Biochemist: The target is an ECs1072 family phage-associated protein from Rahnella.

Target sequence: MNKDMVHKLFQSTKEHVASVRNIATTGAVNYEEVTRLYYRAAHLTLLDILLDQHREESGTISAQLAGKMSLHHKLLTKYKWPLSEIRHLSLEDICLALHDELKIDNFDKEISTYFTTVLGRYEPLFFSDYLNEEWDPLLYLQTEQQLHW

Starting minibinder: HKEDEEKEKLRLQIAEEFIRLLKSASKDKFTPKDLEKILEEIAKKNGLDKKELYNNILVLMLSFLEDMAFKDDDEILEDAEKIRDVAEKAAKKQ

The two are predicted to dock like this:
Amino acid sequence: MNKDMVHKLFQSTKEHVASVRNIATTGAVNYEEVTRLYYRAAHLTLLDILLDQHREESGTISAQLAGKMSLHHKLLTKYKWPLSEIRHLSLEDICLALHDELKIDNFDKEISTYFTTVLGRYEPLFFSDYLNEEWDPLLYLQTEQQLHW
Amino acid sequence: HKEDEEKEKLRLQIAEEFIRLLKSASKDKFTPKDLEKILEEIAKKNGLDKKELYNNILVLMLSFLEDMAFKDDDEILEDAEKIRDVAEKAAKKQ
Repeated sequence: MNKDMVHKLFQSTKEHVASVRNIATTGAVNYEEVTRLYYRAAHLTLLDILLDQHREESGTISAQLAGKMSLHHKLLTKYKWPLSEIRHLSLEDICLALHDELKIDNFDKEISTYFTTVLGRYEPLFFSDYLNEEWDPLLYLQTEQQLHW
Repeated sequence: HKEDEEKEKLRLQIAEEFIRLLKSASKDKFTPKDLEKILEEIAKKNGLDKKELYNNILVLMLSFLEDMAFKDDDEILEDAEKIRDVAEKAAKKQ
């Protein structure tokens, strides 16, 4: 995945999370809320990148592991949990299960440098919870379509 | 709404002034105190609360750092991070 795709996906993810959480990004903005938005959007973008890597490695012409199927298959092959349990995981539990793979340093240097720069070198701020709606696996597909034509 | 359009227009004017000052700083080497003076003058000129001004500048710096991270411009990124640090410290003192 190139830097152009990462950048546009991050922007789309920020817009989506801001919409779900009713965070103002124009007008009456709040720096701490926007900082939490940036960190959450970075985390979810890394999840999309991780699942895209899994799709490239494990997808076939007849079963491309689109959307959430990449997530479910990755957790299935990694942990051997029953699929019925995997399908009921919250976003928070999904991110926890994949915690070690979602560390910024685990990604290609271009990707890790991008997010390290964007998030800066001062105190991180995080939301205290996850909302399942914050993650939309279709954003990756929509962003990819915009870049390839 | 008209109020939202006026707030956005004001924010864009402040951003243009701030970017112009940032480009001047990279040539003439500003101190953190020089930057604080400029931000204070902008706040007074526009009738803004200092906390509200610093809050908006910090959000603008996040967007600016994102654009510079995409462009891989390390010299501008270093200066932008210094300005962001100054603005954050000033906002916390309020």

Structural biologist: Every structure and outcome here is computed, so each verdict reflects a predicted interface rather than an experiment.

Biochemist: What does F70Y do in the binder's helix 3?

Structural biologist: It ranks lower than the start, which remains our reference, the design to beat. Neither docks convincingly, so contacts cannot explain the drop.

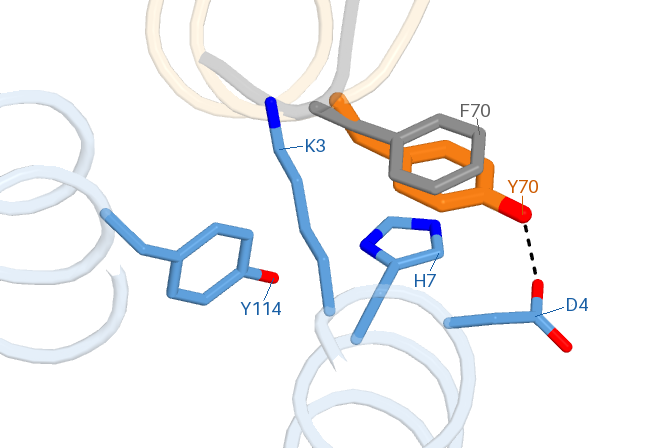
F70Y near target Lys3, Asp4, His7 and Tyr114, with the old side chain gray, the new orange and target residues blue. Only one of the repeated predictions is pictured each time, with dashes for its possible hydrogen bonds; the discussion ignores those that don't recur across predictions.

Biochemist: And F70Y together with K7D and K92Y?

Structural biologist: That ranks higher and becomes the reference. A defined pose appears: Tyr70 lies against target Lys3, Asp4 and His7, hydrogen-bonding to Asp4 and, through its backbone, to Lys3. In helix 4, Tyr92 meets target Glu32, while Asp7 in helix 1 has no lasting partner. Since F70Y alone loses ground, one or both companions probably matter.

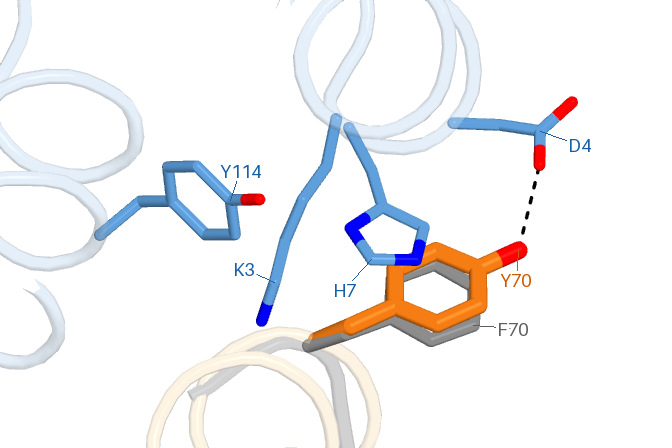
F70Y beside target Lys3, Asp4, His7 and Tyr114.

Biochemist: What about V59T in helix 3, with E81D and R84K in helix 4?

Structural biologist: They rank far worse, with no reliable pose. Val59 normally nestles against target Val29, Tyr31 and Val34, a hydrophobic patch that may disfavor threonine's hydroxyl. However, Arg84, which rests on target Tyr122, changes too.

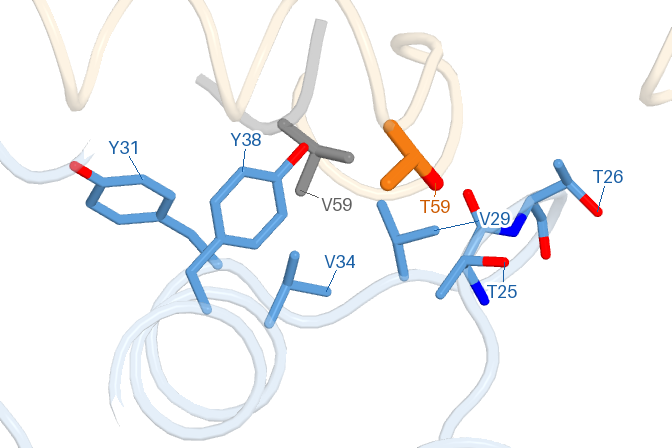
V59T laid onto the earlier pose, near target Val29, Tyr31 and Val34.

Biochemist: How do N56H, E66K and R84L fare?

Structural biologist: They score far below the reference, and docking becomes uncertain. Glu66 in helix 3 forms a salt bridge with target Lys14 and a hydrogen bond with target Tyr38. Reversing its charge plausibly causes repulsion, though this step doesn't isolate that swap.

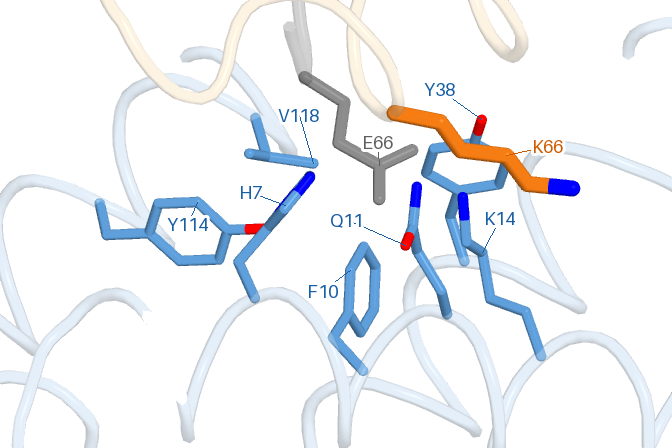
E66K laid onto the earlier pose, near target His7, Lys14 and Tyr38.

Biochemist: Next, E3Q, L62M and A91Y?

Structural biologist: Predicted affinity is much higher, and all three are kept. Flexible Met62 in helix 3 retains leucine's contacts with target Tyr31, Val34 and Tyr38 and adds Thr35. In helix 4, Tyr91 reaches where alanine cannot, touching target Tyr31 and hydrogen-bonding to Glu32. Gln3 has no stable partner, so the other two look likelier contributors.

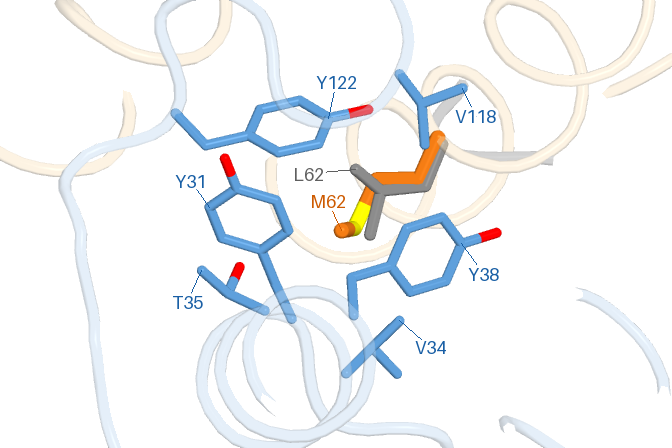
L62M among target Tyr31, Val34, Thr35 and Tyr38.

Biochemist: What happens with M61R, Y70F and E88M?

Structural biologist: The design ranks far lower and loses its defined pose. Phenylalanine lacks the hydroxyl Tyr70 can offer target Asp4, and methionine cannot reproduce Glu88's hydrogen bond to target Tyr31. Either loss could matter, as could Arg61 disturbing the binder's fold.

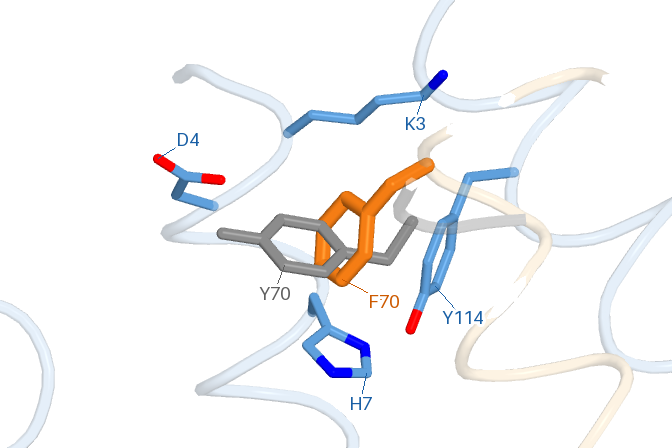
Y70F near target Lys3, Asp4 and His7.

Biochemist: And I19A, E52A and L65I?

Structural biologist: This set outperforms the reference in silico and replaces it. Ile65 in helix 3 settles against target Thr117, which leucine only grazes. Neither alanine engages the target, and hydrogen bonds rearrange along the target loop at Gly27 and Val29, so the credit is hard to assign.

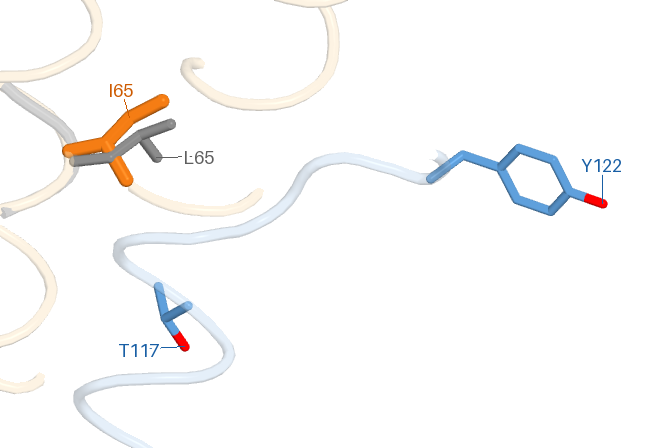
L65I with target Thr117 and Tyr122.

Biochemist: What does N56H do alone?

Structural biologist: It ranks better and is carried forward. Histidine gives up a hydrogen bond to target Gly27 and merely brushes that loop. However, binder Glu8 and Asn55 regain bonds to the backbone of target Gly27 and Val29, respectively, suggesting an indirect benefit.

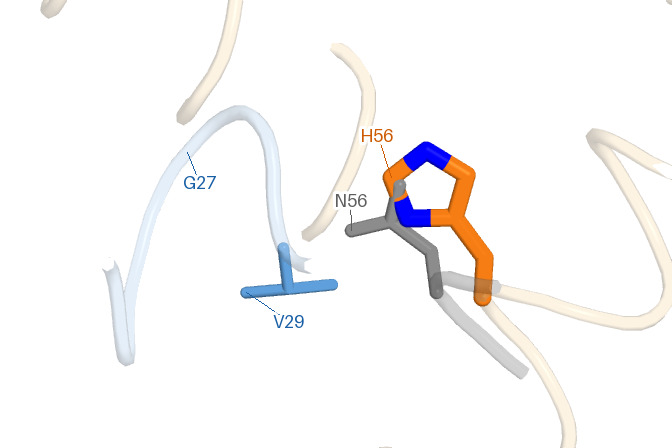
N56H beside target Gly27 and Val29.

Biochemist: How about D7T, E8R and I65Y?

Structural biologist: Predicted affinity is far lower. Arg8 loses Glu8's hold on target Thr26 and Gly27, Thr7 lets go of target Ala28, and bulky Tyr65 meets target Tyr122 instead of Thr117. Contacts gained elsewhere apparently don't compensate.

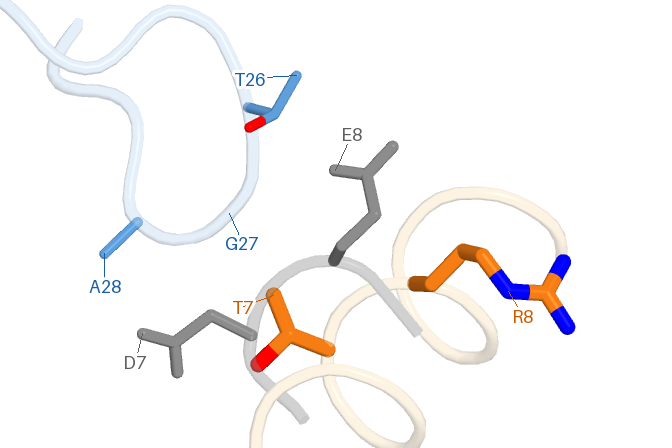
D7T and E8R near target Thr26, Gly27 and Ala28.

Biochemist: What comes of K23E, D67E and K82V?

Structural biologist: They rank about level, so the reference stays. The longer Glu67 hydrogen-bonds to target His7, while the other two positions remain off the interface.

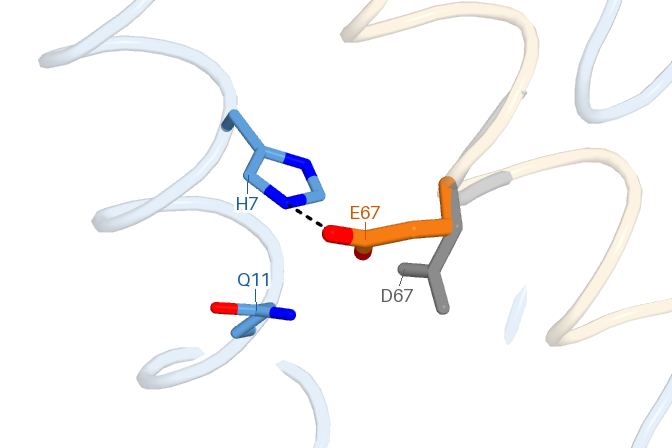
D67E with target His7 and Gln11.

Biochemist: And the single swap L60K, in helix 3?

Structural biologist: It underperforms in silico. Neither side chain holds onto the target, yet binder Asp7 and Glu8 lose contacts with the target loop. Perhaps leucine supports the helix packing that positions them.

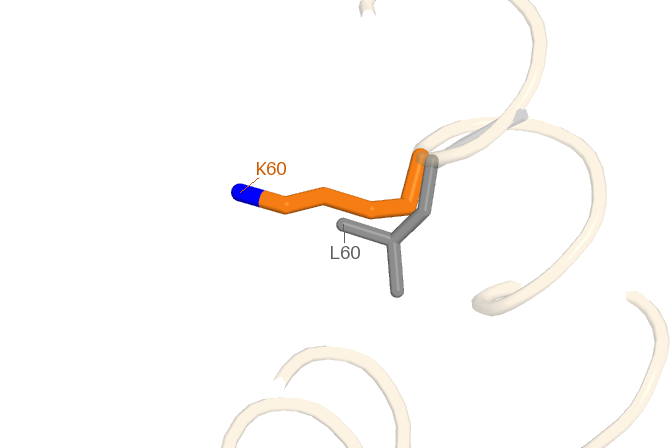
L60K, with no target residue close enough to draw.

Biochemist: What about N55F, S63Q and R84M?

Structural biologist: That step ranks much worse, without a dependable pose. Asn55 hydrogen-bonds to the backbone of target Val29 and Tyr31, which a phenyl ring cannot do. Ser63 and Arg84 only skim the target, making N55F my main suspect.

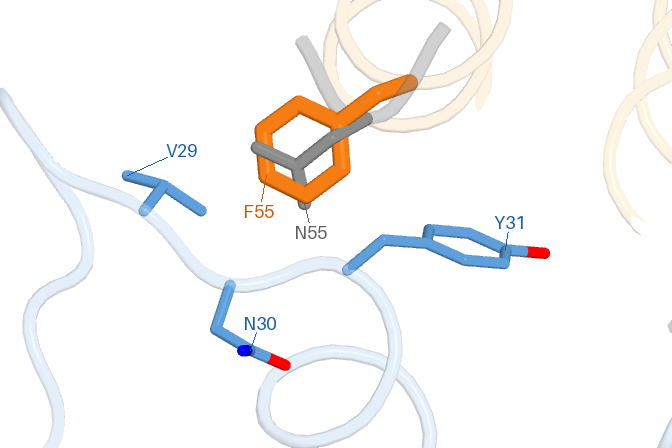
N55F near target Val29, Asn30 and Tyr31.

Biochemist: How does L58V compare?

Structural biologist: It scores far below the reference. Val58 still touches target Tyr31, but binder Asp7, Glu8 and Arg11 all lose loop contacts. A shorter, beta-branched residue in helix 3 may shift how helix 1 sits.

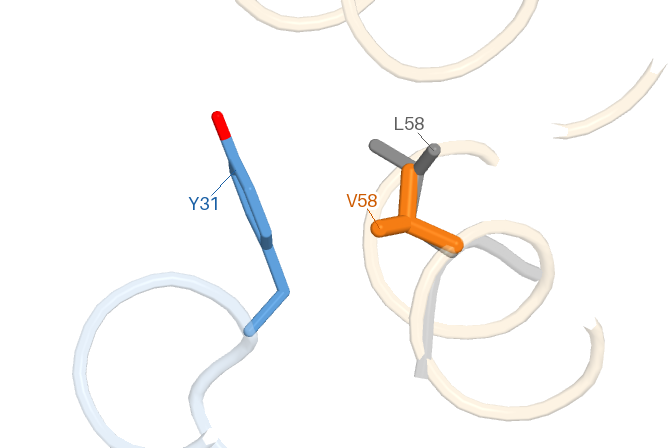
L58V against target Tyr31.

Biochemist: And N55R, L77R and Y92M?

Structural biologist: Together they rank far lower. Arg55 keeps the bond to target Val29 but not to Tyr31, and Met92 loses tyrosine's hydrogen bond to target Arg121. Arg77 still meets target Thr117, but binder Arg84 now lies near target Arg121, possibly adding repulsion.

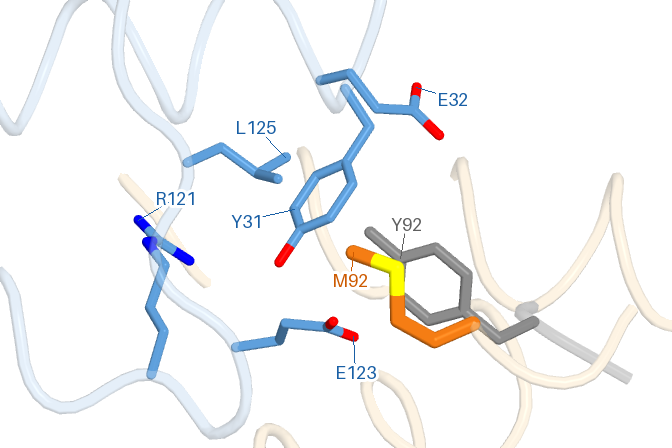
Y92M near target Glu32, Arg121 and Glu123.

Biochemist: What does D67E do by itself?

Structural biologist: The ranking is essentially unchanged, and the swap isn't kept. Glu67 hydrogen-bonds to target His7 and Gln11, which aspartate hardly reaches. Those bonds may simply replace ones to water.

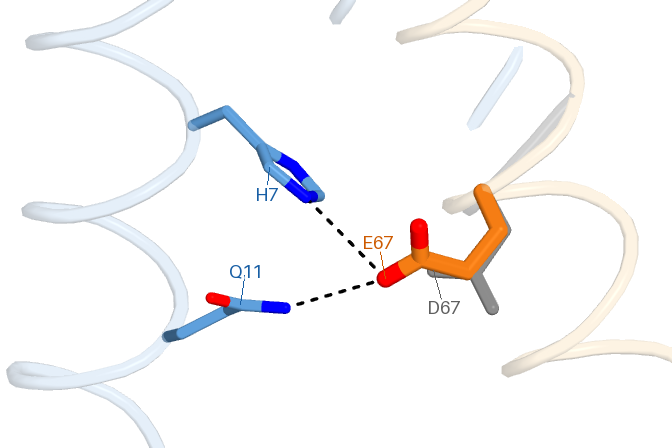
D67E beside target His7 and Gln11.

Biochemist: Then N55V, M62V and D72Y?

Structural biologist: Predicted affinity is much lower, and no clear pose remains. Valine offers neither Asn55's hydrogen-bonding amide nor Met62's reach, and tyrosine cannot form the salt bridge from Asp72, in a binder loop, to target Lys3. Any of these could contribute.

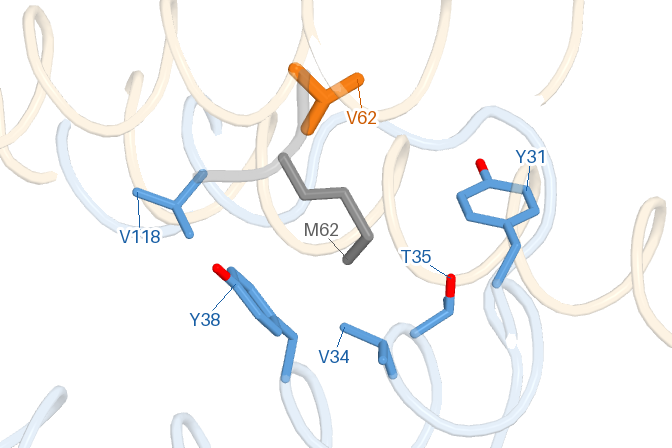
M62V laid onto the earlier pose, near target Tyr31, Val34, Thr35 and Tyr38.

Biochemist: How do D7N, M62E and E66A fare?

Structural biologist: They rank worse. Asn7 keeps its loop contacts, but Ala66 loses the links to target Lys14 and Tyr38. Glu62 trades packing against target Val34 and Thr35 for a hydrogen bond to Tyr31 and a salt bridge to Arg121, which may cushion the loss.

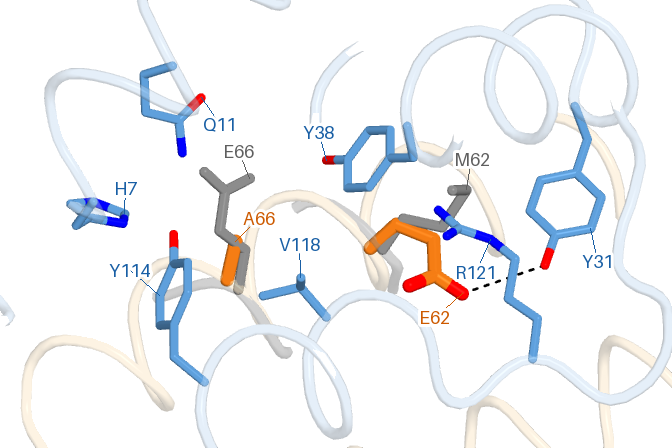
M62E and E66A near target His7, Tyr31, Tyr38 and Arg121.

Biochemist: What about I65M, L77M and Y91W?

Structural biologist: This design scores far below the reference. Trp91 and Met77 preserve their predecessors' contacts, while Met65 only grazes target Thr117. Binder Arg11 and Val59 also lose target Thr26 and Val34, respectively. These modest changes don't fully explain so large a drop.

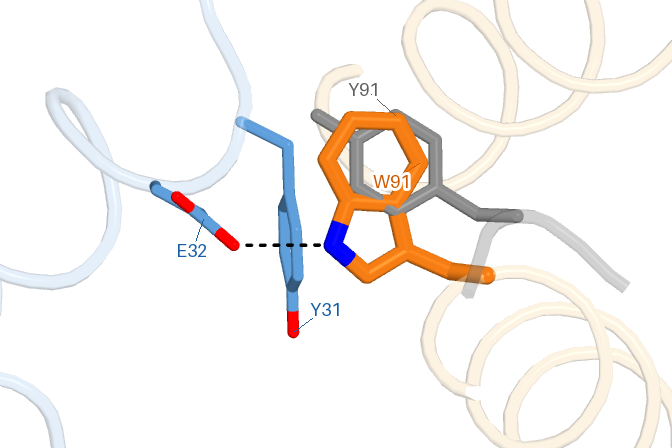
Y91W against target Tyr31 and Glu32.

Biochemist: Which design comes out best overall?

Structural biologist: The one from the lone N56H step, which ranks far above the start. It carries E3Q, K7D, I19A, E52A, N56H, L62M, L65I, F70Y, A91Y and K92Y.

Final sequence: HKQDEEDEKLRLQIAEEFARLLKSASKDKFTPKDLEKILEEIAKKNGLDKKALYNHILVLMMSFIEDMAYKDDDEILEDAEKIRDVAEKAYYKQ

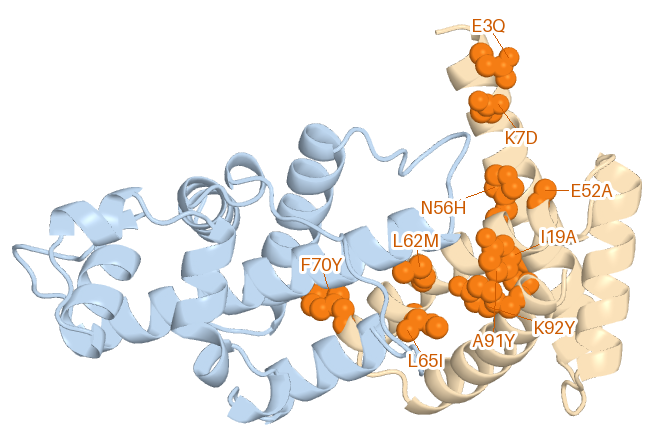
The final complex, with the target pale blue, the binder pale orange and side chains that differ from the start as orange spheres.

Biochemist: So what does this target want from a binder?

Structural biologist: The predictions favor a hydrophobic center on helix 3, with Leu58, Val59 and Met62 covering the patch around target Tyr31 and Val34, and Ile65 against target Thr117. Polar partners flank it: Asn55's amide for the target backbone, and acidic Glu66, Asp72 and Glu88 for target Lys14, Lys3 and Arg121, respectively. Binder tyrosines at 70, 91 and 92 supply hydrogen bonds to target Asp4, Glu32 and Arg121, while binder Asp7, Glu8 and Arg11 hold the loop around target Gly27.

The clearest things to avoid are valine at binder position 58 and lysine at 60, each tested alone. Grouped swaps also argue, less directly, against replacing Asn55 or putting positive charge at 8 or 66. Extra hydrogen bonds from position 67 bring no predicted gain.